The target was a bacterial DUF3846 domain-containing protein.

Target sequence: MARLYEPSGRDSECTPHNGKKFTLAELQALVGGYIEMVRIPGDAGKRVFFVDEEGRLKKLPPNVRASHIAGQLLVGNAVLCSPKEVD

Starting minibinder sequence: EIVLSKKRGYRIESKNLEVVIEGDRARFRAKSPKVLMILSEVMREAKRLKPDVEVSPKRNGYEVDIRDALRVRKEGDSIVIELPNGKVIRL

Computed backbone of the complex, before any changes:
């Protein structure tokens, strides 16, 4: 049940190629760069975001929906998933 | 048994992790998202135990001023990270 949130406000379901766990390469492709993990306060680690670690350097647009969920400014594409969904 | 040294460009690697150490600075690069998540928790704990440590995300990993915040060594095929409270993580 991982979801990709785009700065446009669009969100879509995303699934790993093996049907179970995302690889680094898959997450990098979704965010468009090297990934950084962002914790969601009050979520007890049930979900995390992955974003481009160079998003601010690249001046990627704010992601309003992802920022609201995470409680902090996120920019660019943001992948929301659980720790169980990563390899 | 490799002890961290001030040797320039010193690099250790396992199937899960690469660490490049120069003086009191280390770059940790995760080879999987699960390892990146483990590193994130290690860095969070290191910062809690030593609040003056500098940690920044870099290249699917972290760059860290490691002074007394972490000890890093290779043991067999694994990299061992020791936190200031004696907790050990093997990757």

All structures and outcomes described here were computed, and none was measured in an experiment.

With leucine 36 to phenylalanine, methionine 37 to leucine and arginine 44 to asparagine applied to binder helix 2, predicted binding was greatly reduced. Originally, Leu36 met target Ile35, Met37 met target Met37, Val48, Phe50 and Pro83, and Arg44 lay against target Arg39. The variant could not be placed reliably, and the starting design remained the current lead.

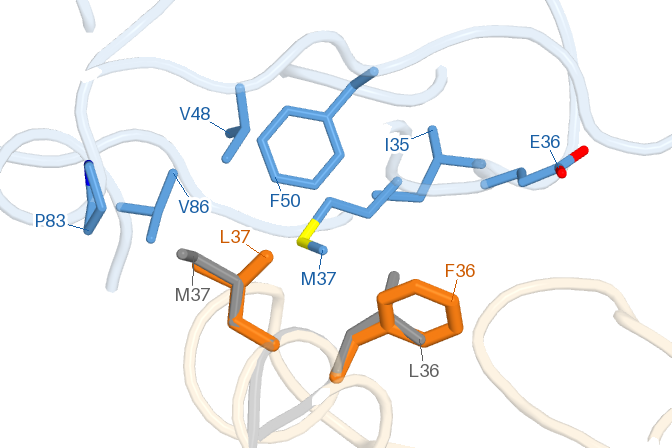
Binder methionine 37 to leucine and leucine 36 to phenylalanine, overlaid on the earlier pose near target Ile35, Met37 and Phe50, with old side chains gray, new ones orange and target residues blue. Here and below, any dashes link polar atoms that lie close in one sampled model; the text goes by what most predictions agree on, which may be fewer bonds.

The predicted outcome of arginine 59 to lysine, in a binder loop, was essentially no change. Lysine lost a hydrogen bond to target Tyr34 but kept the packing against that ring and the backbone hydrogen bond to target Glu53, suggesting that the lost bond mattered little. The substitution was not retained.

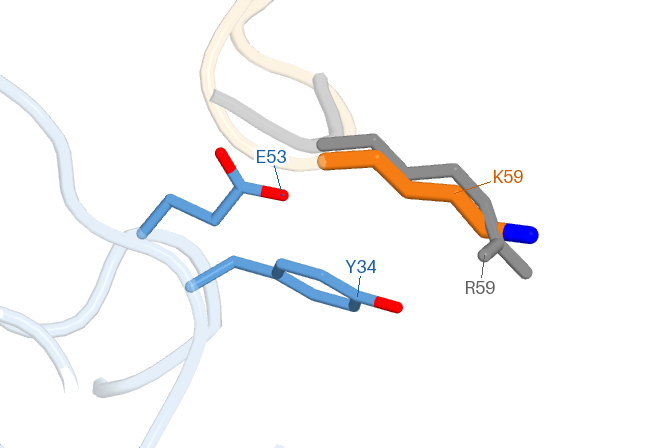
Binder arginine 59 to lysine, with target Tyr34 and Glu53.

The variant combining arginine 59 to glutamate and asparagine 60 to serine was predicted to bind more strongly, and became the current lead. Glu59 lost the hydrogen bond to target Tyr34. The smaller Ser60 gave up packing against target Leu24 and Tyr34 but preserved hydrogen bonds to target Gln28, the Ile35 backbone and Glu53. These contacts did not explain the gain.

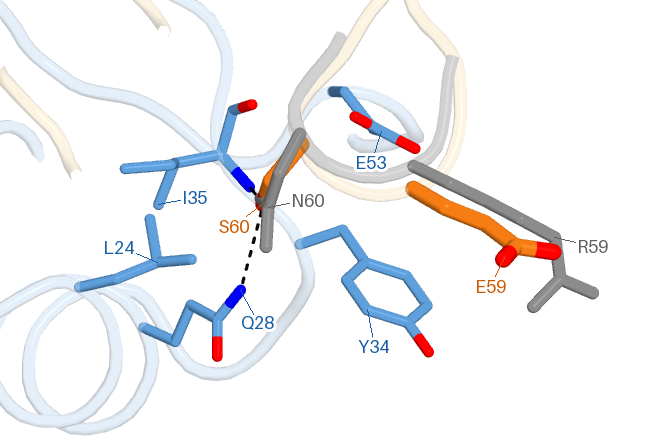
Binder asparagine 60 to serine and arginine 59 to glutamate, with target Gln28, Tyr34, Ile35 and Glu53.

After leucine 36 to isoleucine, arginine 44 to proline and serine 60 to glutamine, the binder was expected to bind far more loosely. Ile36 still met target Ile35, but Gln60 lost the hydrogen bond to that residue's backbone, and binder Pro57 left target Glu36. Pro44 made no lasting target contact and may have distorted helix 2, although no substitution could be blamed individually.

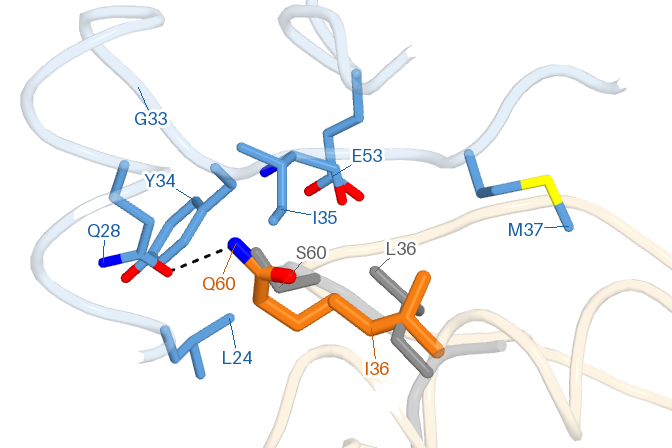
Binder serine 60 to glutamine and leucine 36 to isoleucine, with target Gln28, Tyr34 and Ile35.

A single substitution was made next: serine 60 to glycine. The outcome was a steep decline in modelled binding. Removing the side chain eliminated the hydrogen bonds to target Gln28 and the Ile35 backbone, leaving only the backbone bond to target Glu53. The serine hydroxyl therefore appeared to anchor this loop.

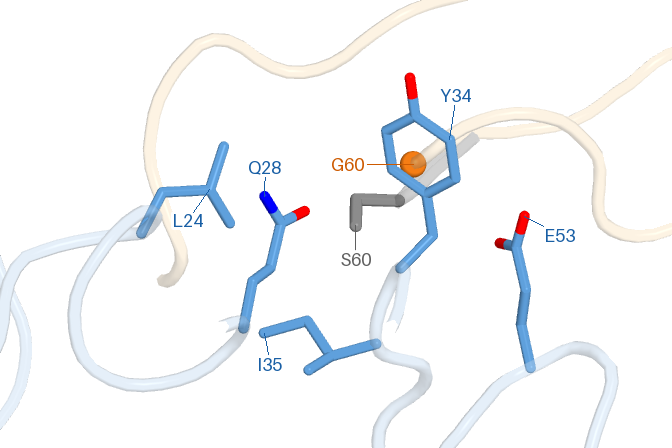
Binder serine 60 to glycine, with target Gln28, Ile35 and Glu53.

Engineering in leucine 36 to lysine and arginine 44 to lysine gave the target a much looser predicted partner. No dependable binding mode emerged. A charge at position 36 plausibly suited hydrophobic target Ile35 poorly, while position 44 stayed positive, but the two effects were not separated.

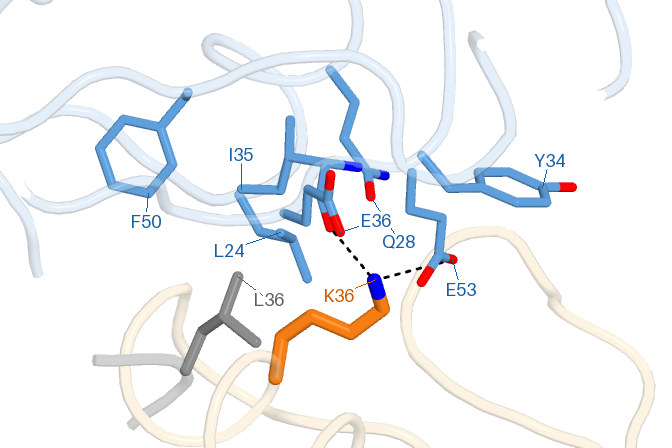
Binder leucine 36 to lysine, with target Ile35, Glu36 and Phe50.

With serine 60 to histidine applied, predicted binding fell sharply. The binder's placement became uncertain, so new contacts could not be assigned. A bulky ring may not have fitted where serine had bonded to target Gln28 and the Ile35 backbone.

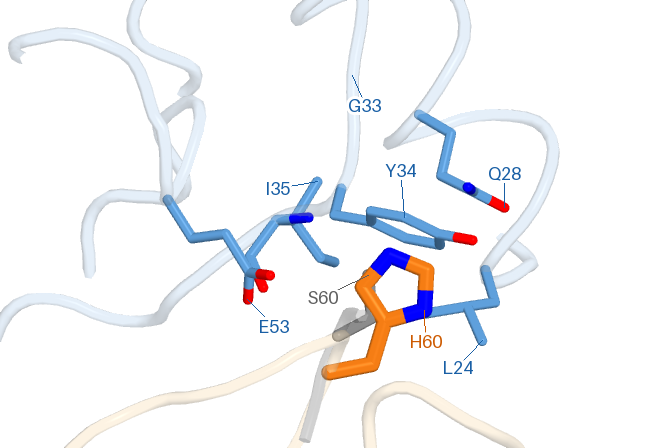
Binder serine 60 to histidine, with target Leu24, Gln28 and Ile35.

The computed outcome of proline 33 to isoleucine, in helix 2, was a large loss. Isoleucine kept proline's contacts with target Thr23, Leu24, Leu27 and Val86 and added Phe22 and Phe50, but binder Ser32 lost its hydrogen bond to the target Asp87 backbone. Proline's compact, rigid ring may have mattered more than extra hydrophobic contact.

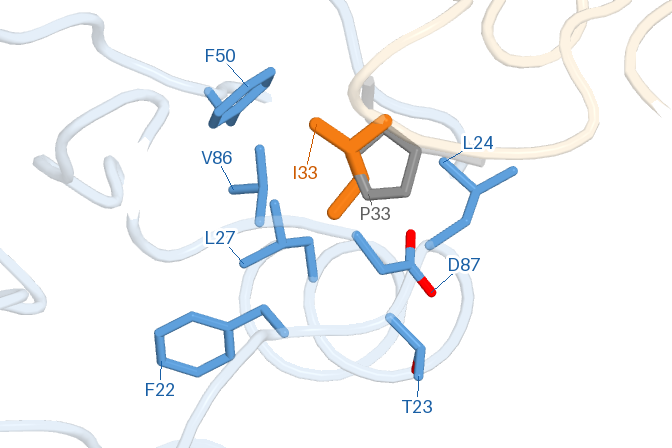
Binder proline 33 to isoleucine, with target Phe22, Leu24, Leu27, Phe50 and Asp87.

The variant carrying lysine 34 to glutamate, proline 57 to arginine and glutamate 59 to aspartate was predicted to bind far less strongly than the current lead. Previously, Lys34 had bonded backbone to backbone with target Asp87, Pro57 had met target Glu36, and Glu59 had met target Tyr34. Although the substitutions removed a like-charge pairing with target Lys21, the modelled complex was too uncertain to show a cause.

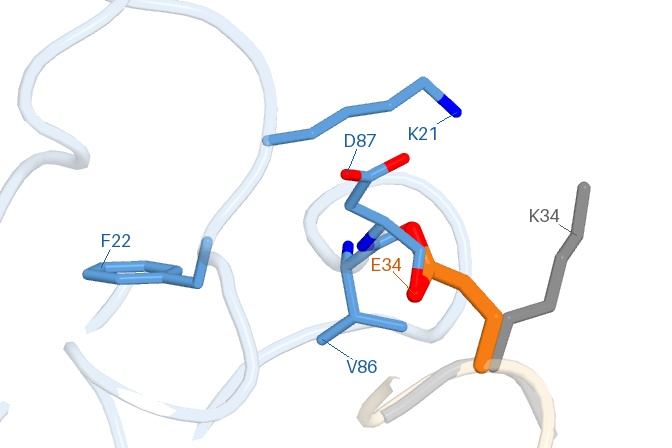
Binder lysine 34 to glutamate, overlaid on the earlier pose near target Lys21 and Asp87.

After glutamate 59 to arginine and serine 60 to alanine, the binder was expected to bind more loosely. Arg59 kept the contacts of Glu59. Ala60 touched target Leu24 but lost the hydrogen bonds to target Gln28 and Ile35, and binder Ser40 left target Met37. The missing hydroxyl was a plausible cause, consistent with the glycine result.

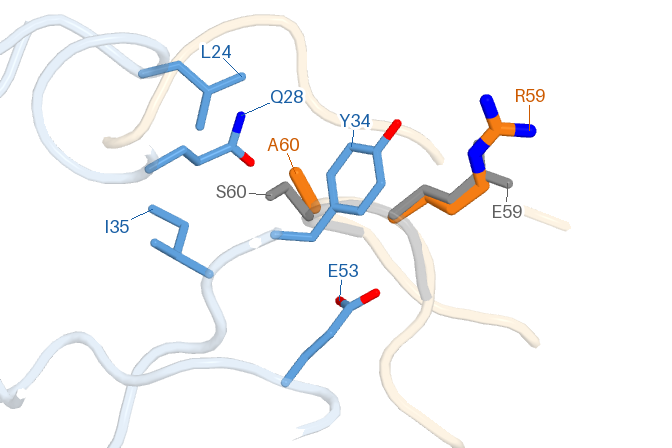
Binder serine 60 to alanine and glutamate 59 to arginine, with target Leu24, Gln28, Tyr34 and Ile35.

Two substitutions followed: leucine 36 to tyrosine and glutamate 59 to glutamine. The outcome was a severe decline in predicted binding. Gln59 preserved the existing contacts. Tyr36 reached beyond target Ile35 to Glu36, Met37 and Phe50 and hydrogen-bonded to the Met37 backbone, while binder Ser40 lost contact with that methionine. The larger ring may have crowded the helix.

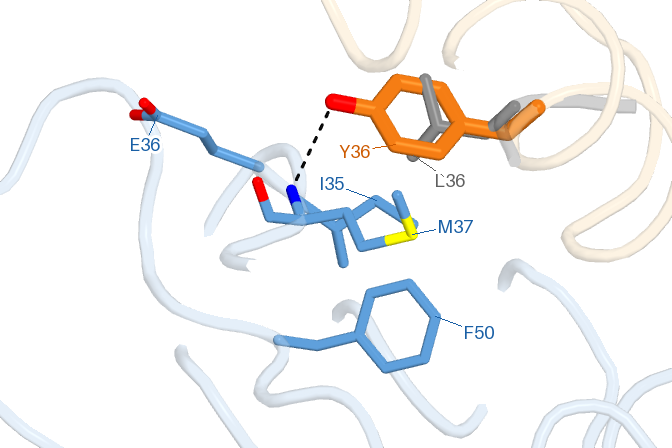
Binder leucine 36 to tyrosine, with target Ile35, Glu36, Met37 and Phe50.

Introducing lysine 58 to tyrosine, in binder strand 4, gave the target a tighter predicted partner, which became the current lead. Both residues only grazed target Glu53, and the contacts of binder Ser40 with target Met37 and binder Pro57 with target Glu36 lapsed. The interface offered no explanation, though tyrosine may have stabilized the strand.

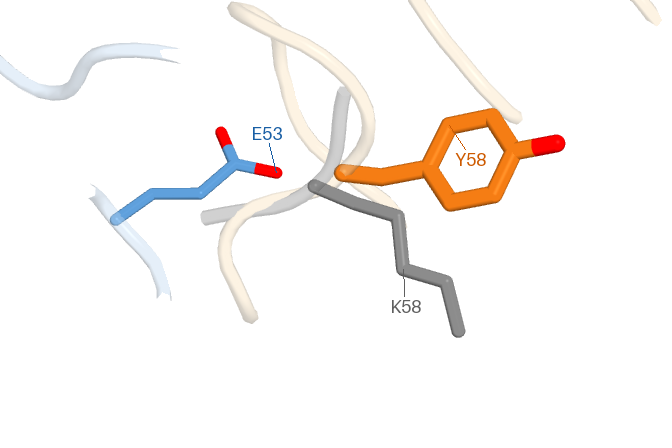
Binder lysine 58 to tyrosine, with target Glu53.

With leucine 36 to methionine and arginine 44 to alanine applied, modelled binding was reduced. Leu36 in the current lead met target Ile35 and Phe50, whereas Met36 exchanged Phe50 for Glu36 and Met37. Ala44 lost contact with target Arg39, and binder Glu41 lost its salt bridge to that arginine. These losses may have outweighed any relief of charge repulsion.

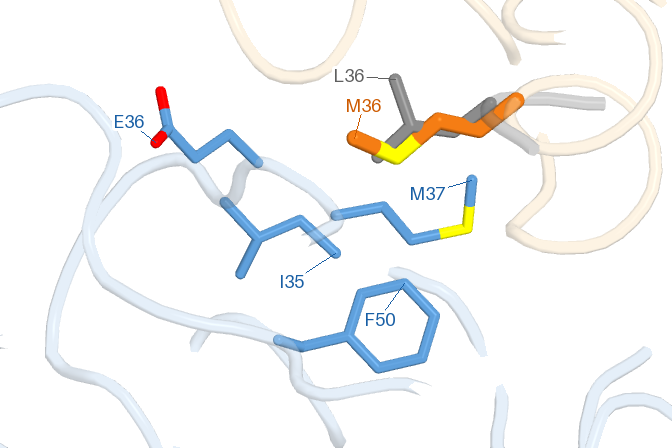
Binder leucine 36 to methionine, with target Ile35, Glu36, Met37 and Phe50.

The predicted outcome of leucine 36 to phenylalanine with arginine 44 to tyrosine was a loss. Phe36 added contacts with target Glu36 and Met37, while Tyr44 stayed against target Arg39 and hydrogen-bonded to the target Met37 backbone. The broader contact did not account for the decline, and neither ring was tested alone.

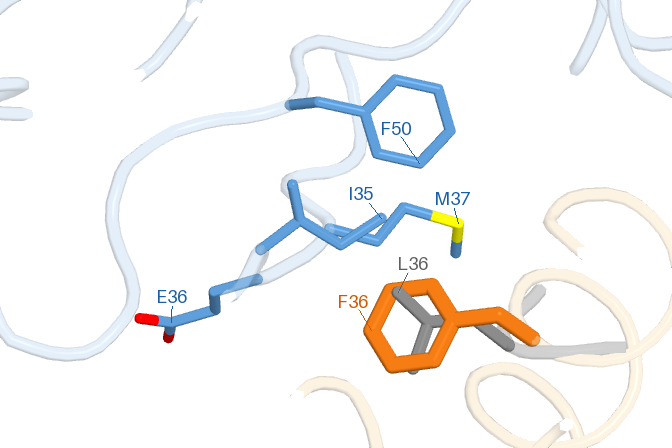
Binder leucine 36 to phenylalanine, with target Ile35, Glu36, Met37 and Phe50.

The variant combining isoleucine 2 to asparagine, serine 40 to asparagine and glutamate 59 to arginine was predicted to bind more strongly, and became the current lead. Position 2 stayed off the interface, and position 59 kept its contacts. Where Ser40 had only brushed target Met37, Asn40 rested against it and hydrogen-bonded to target Arg39. Binder Pro57 also regained target Glu36. Asn40 was a plausible contributor, but its effect was not isolated.

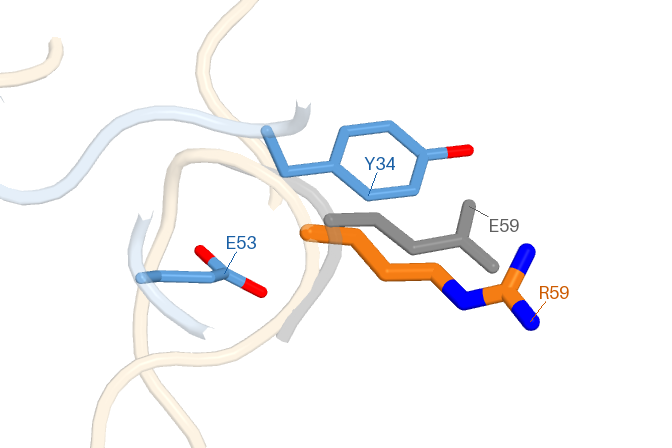
Binder glutamate 59 to arginine, with target Tyr34 and Glu53.

After proline 33 to leucine, the binder was expected to bind much more loosely. Leucine gained target Phe22 and Phe50 but lost Thr23. Binder Ser32 and Lys34 both lost their hydrogen bonds to target Asp87, and binder Leu36 left target Phe50. As with isoleucine, a larger side chain apparently disturbed the neighboring contacts.

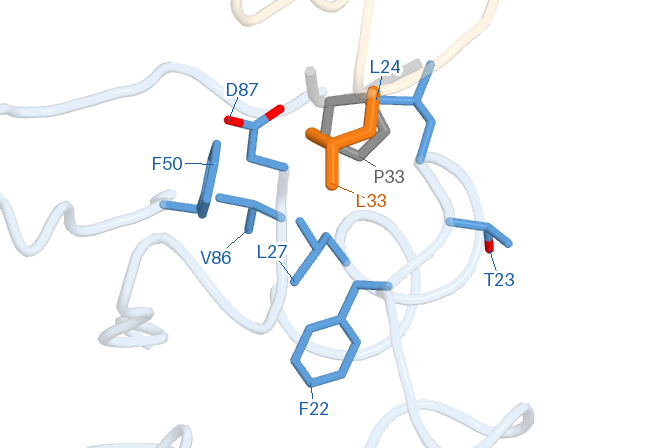
Binder proline 33 to leucine, with target Phe22, Thr23, Phe50 and Asp87.

Another substitution was made in helix 2: methionine 37 to isoleucine. The outcome was no appreciable change in predicted binding. Isoleucine lost target Val48 but kept target Met37, Phe50 and Pro83, suggesting some tolerance in this hydrophobic patch. The current lead was retained.

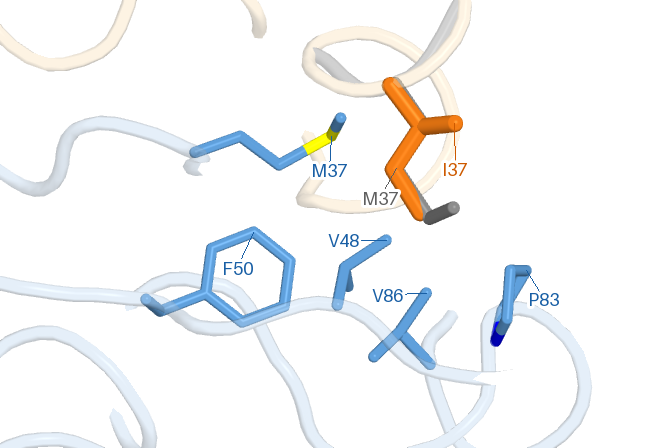
Binder methionine 37 to isoleucine, with target Met37, Val48, Phe50 and Pro83.

The best design carried isoleucine 2 to asparagine, serine 40 to asparagine, lysine 58 to tyrosine and asparagine 60 to serine, with position 59 back at arginine. It had a confidently modelled interface and was predicted to bind far better than the starting design.

Final sequence: ENVLSKKRGYRIESKNLEVVIEGDRARFRAKSPKVLMILNEVMREAKRLKPDVEVSPYRSGYEVDIRDALRVRKEGDSIVIELPNGKVIRL

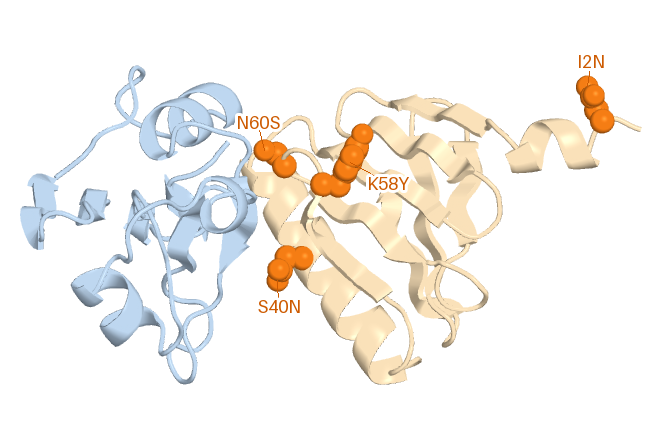
The final complex, with the target pale blue, the binder pale orange and side chains that differ from the start as orange spheres.

Overall, the predictions favored a hydrophobic helix face paired with a polar loop. On the helix, they favored Pro33 against target Leu24, Leu27 and Val86, flanked by Ser32 and Lys34 bonding to the target Asp87 backbone, with Leu36 against target Ile35 and Phe50 and methionine or isoleucine at position 37. Binder Asn40, Glu41 and Arg44 engaged target Arg39. In the loop, they favored a small hydrogen-bonding residue at position 60, facing target Gln28 and the Ile35 backbone, whereas position 59 accepted long side chains of either charge against target Tyr34. Tyr58 helped for unclear reasons.

The predictions disfavored larger aliphatic residues at position 33, and either bulk or loss of the hydroxyl at position 60. Every design replacing Leu36 or Arg44 also fared worse, although neither was changed alone. Additional contacts were not in themselves a sign of better predicted binding.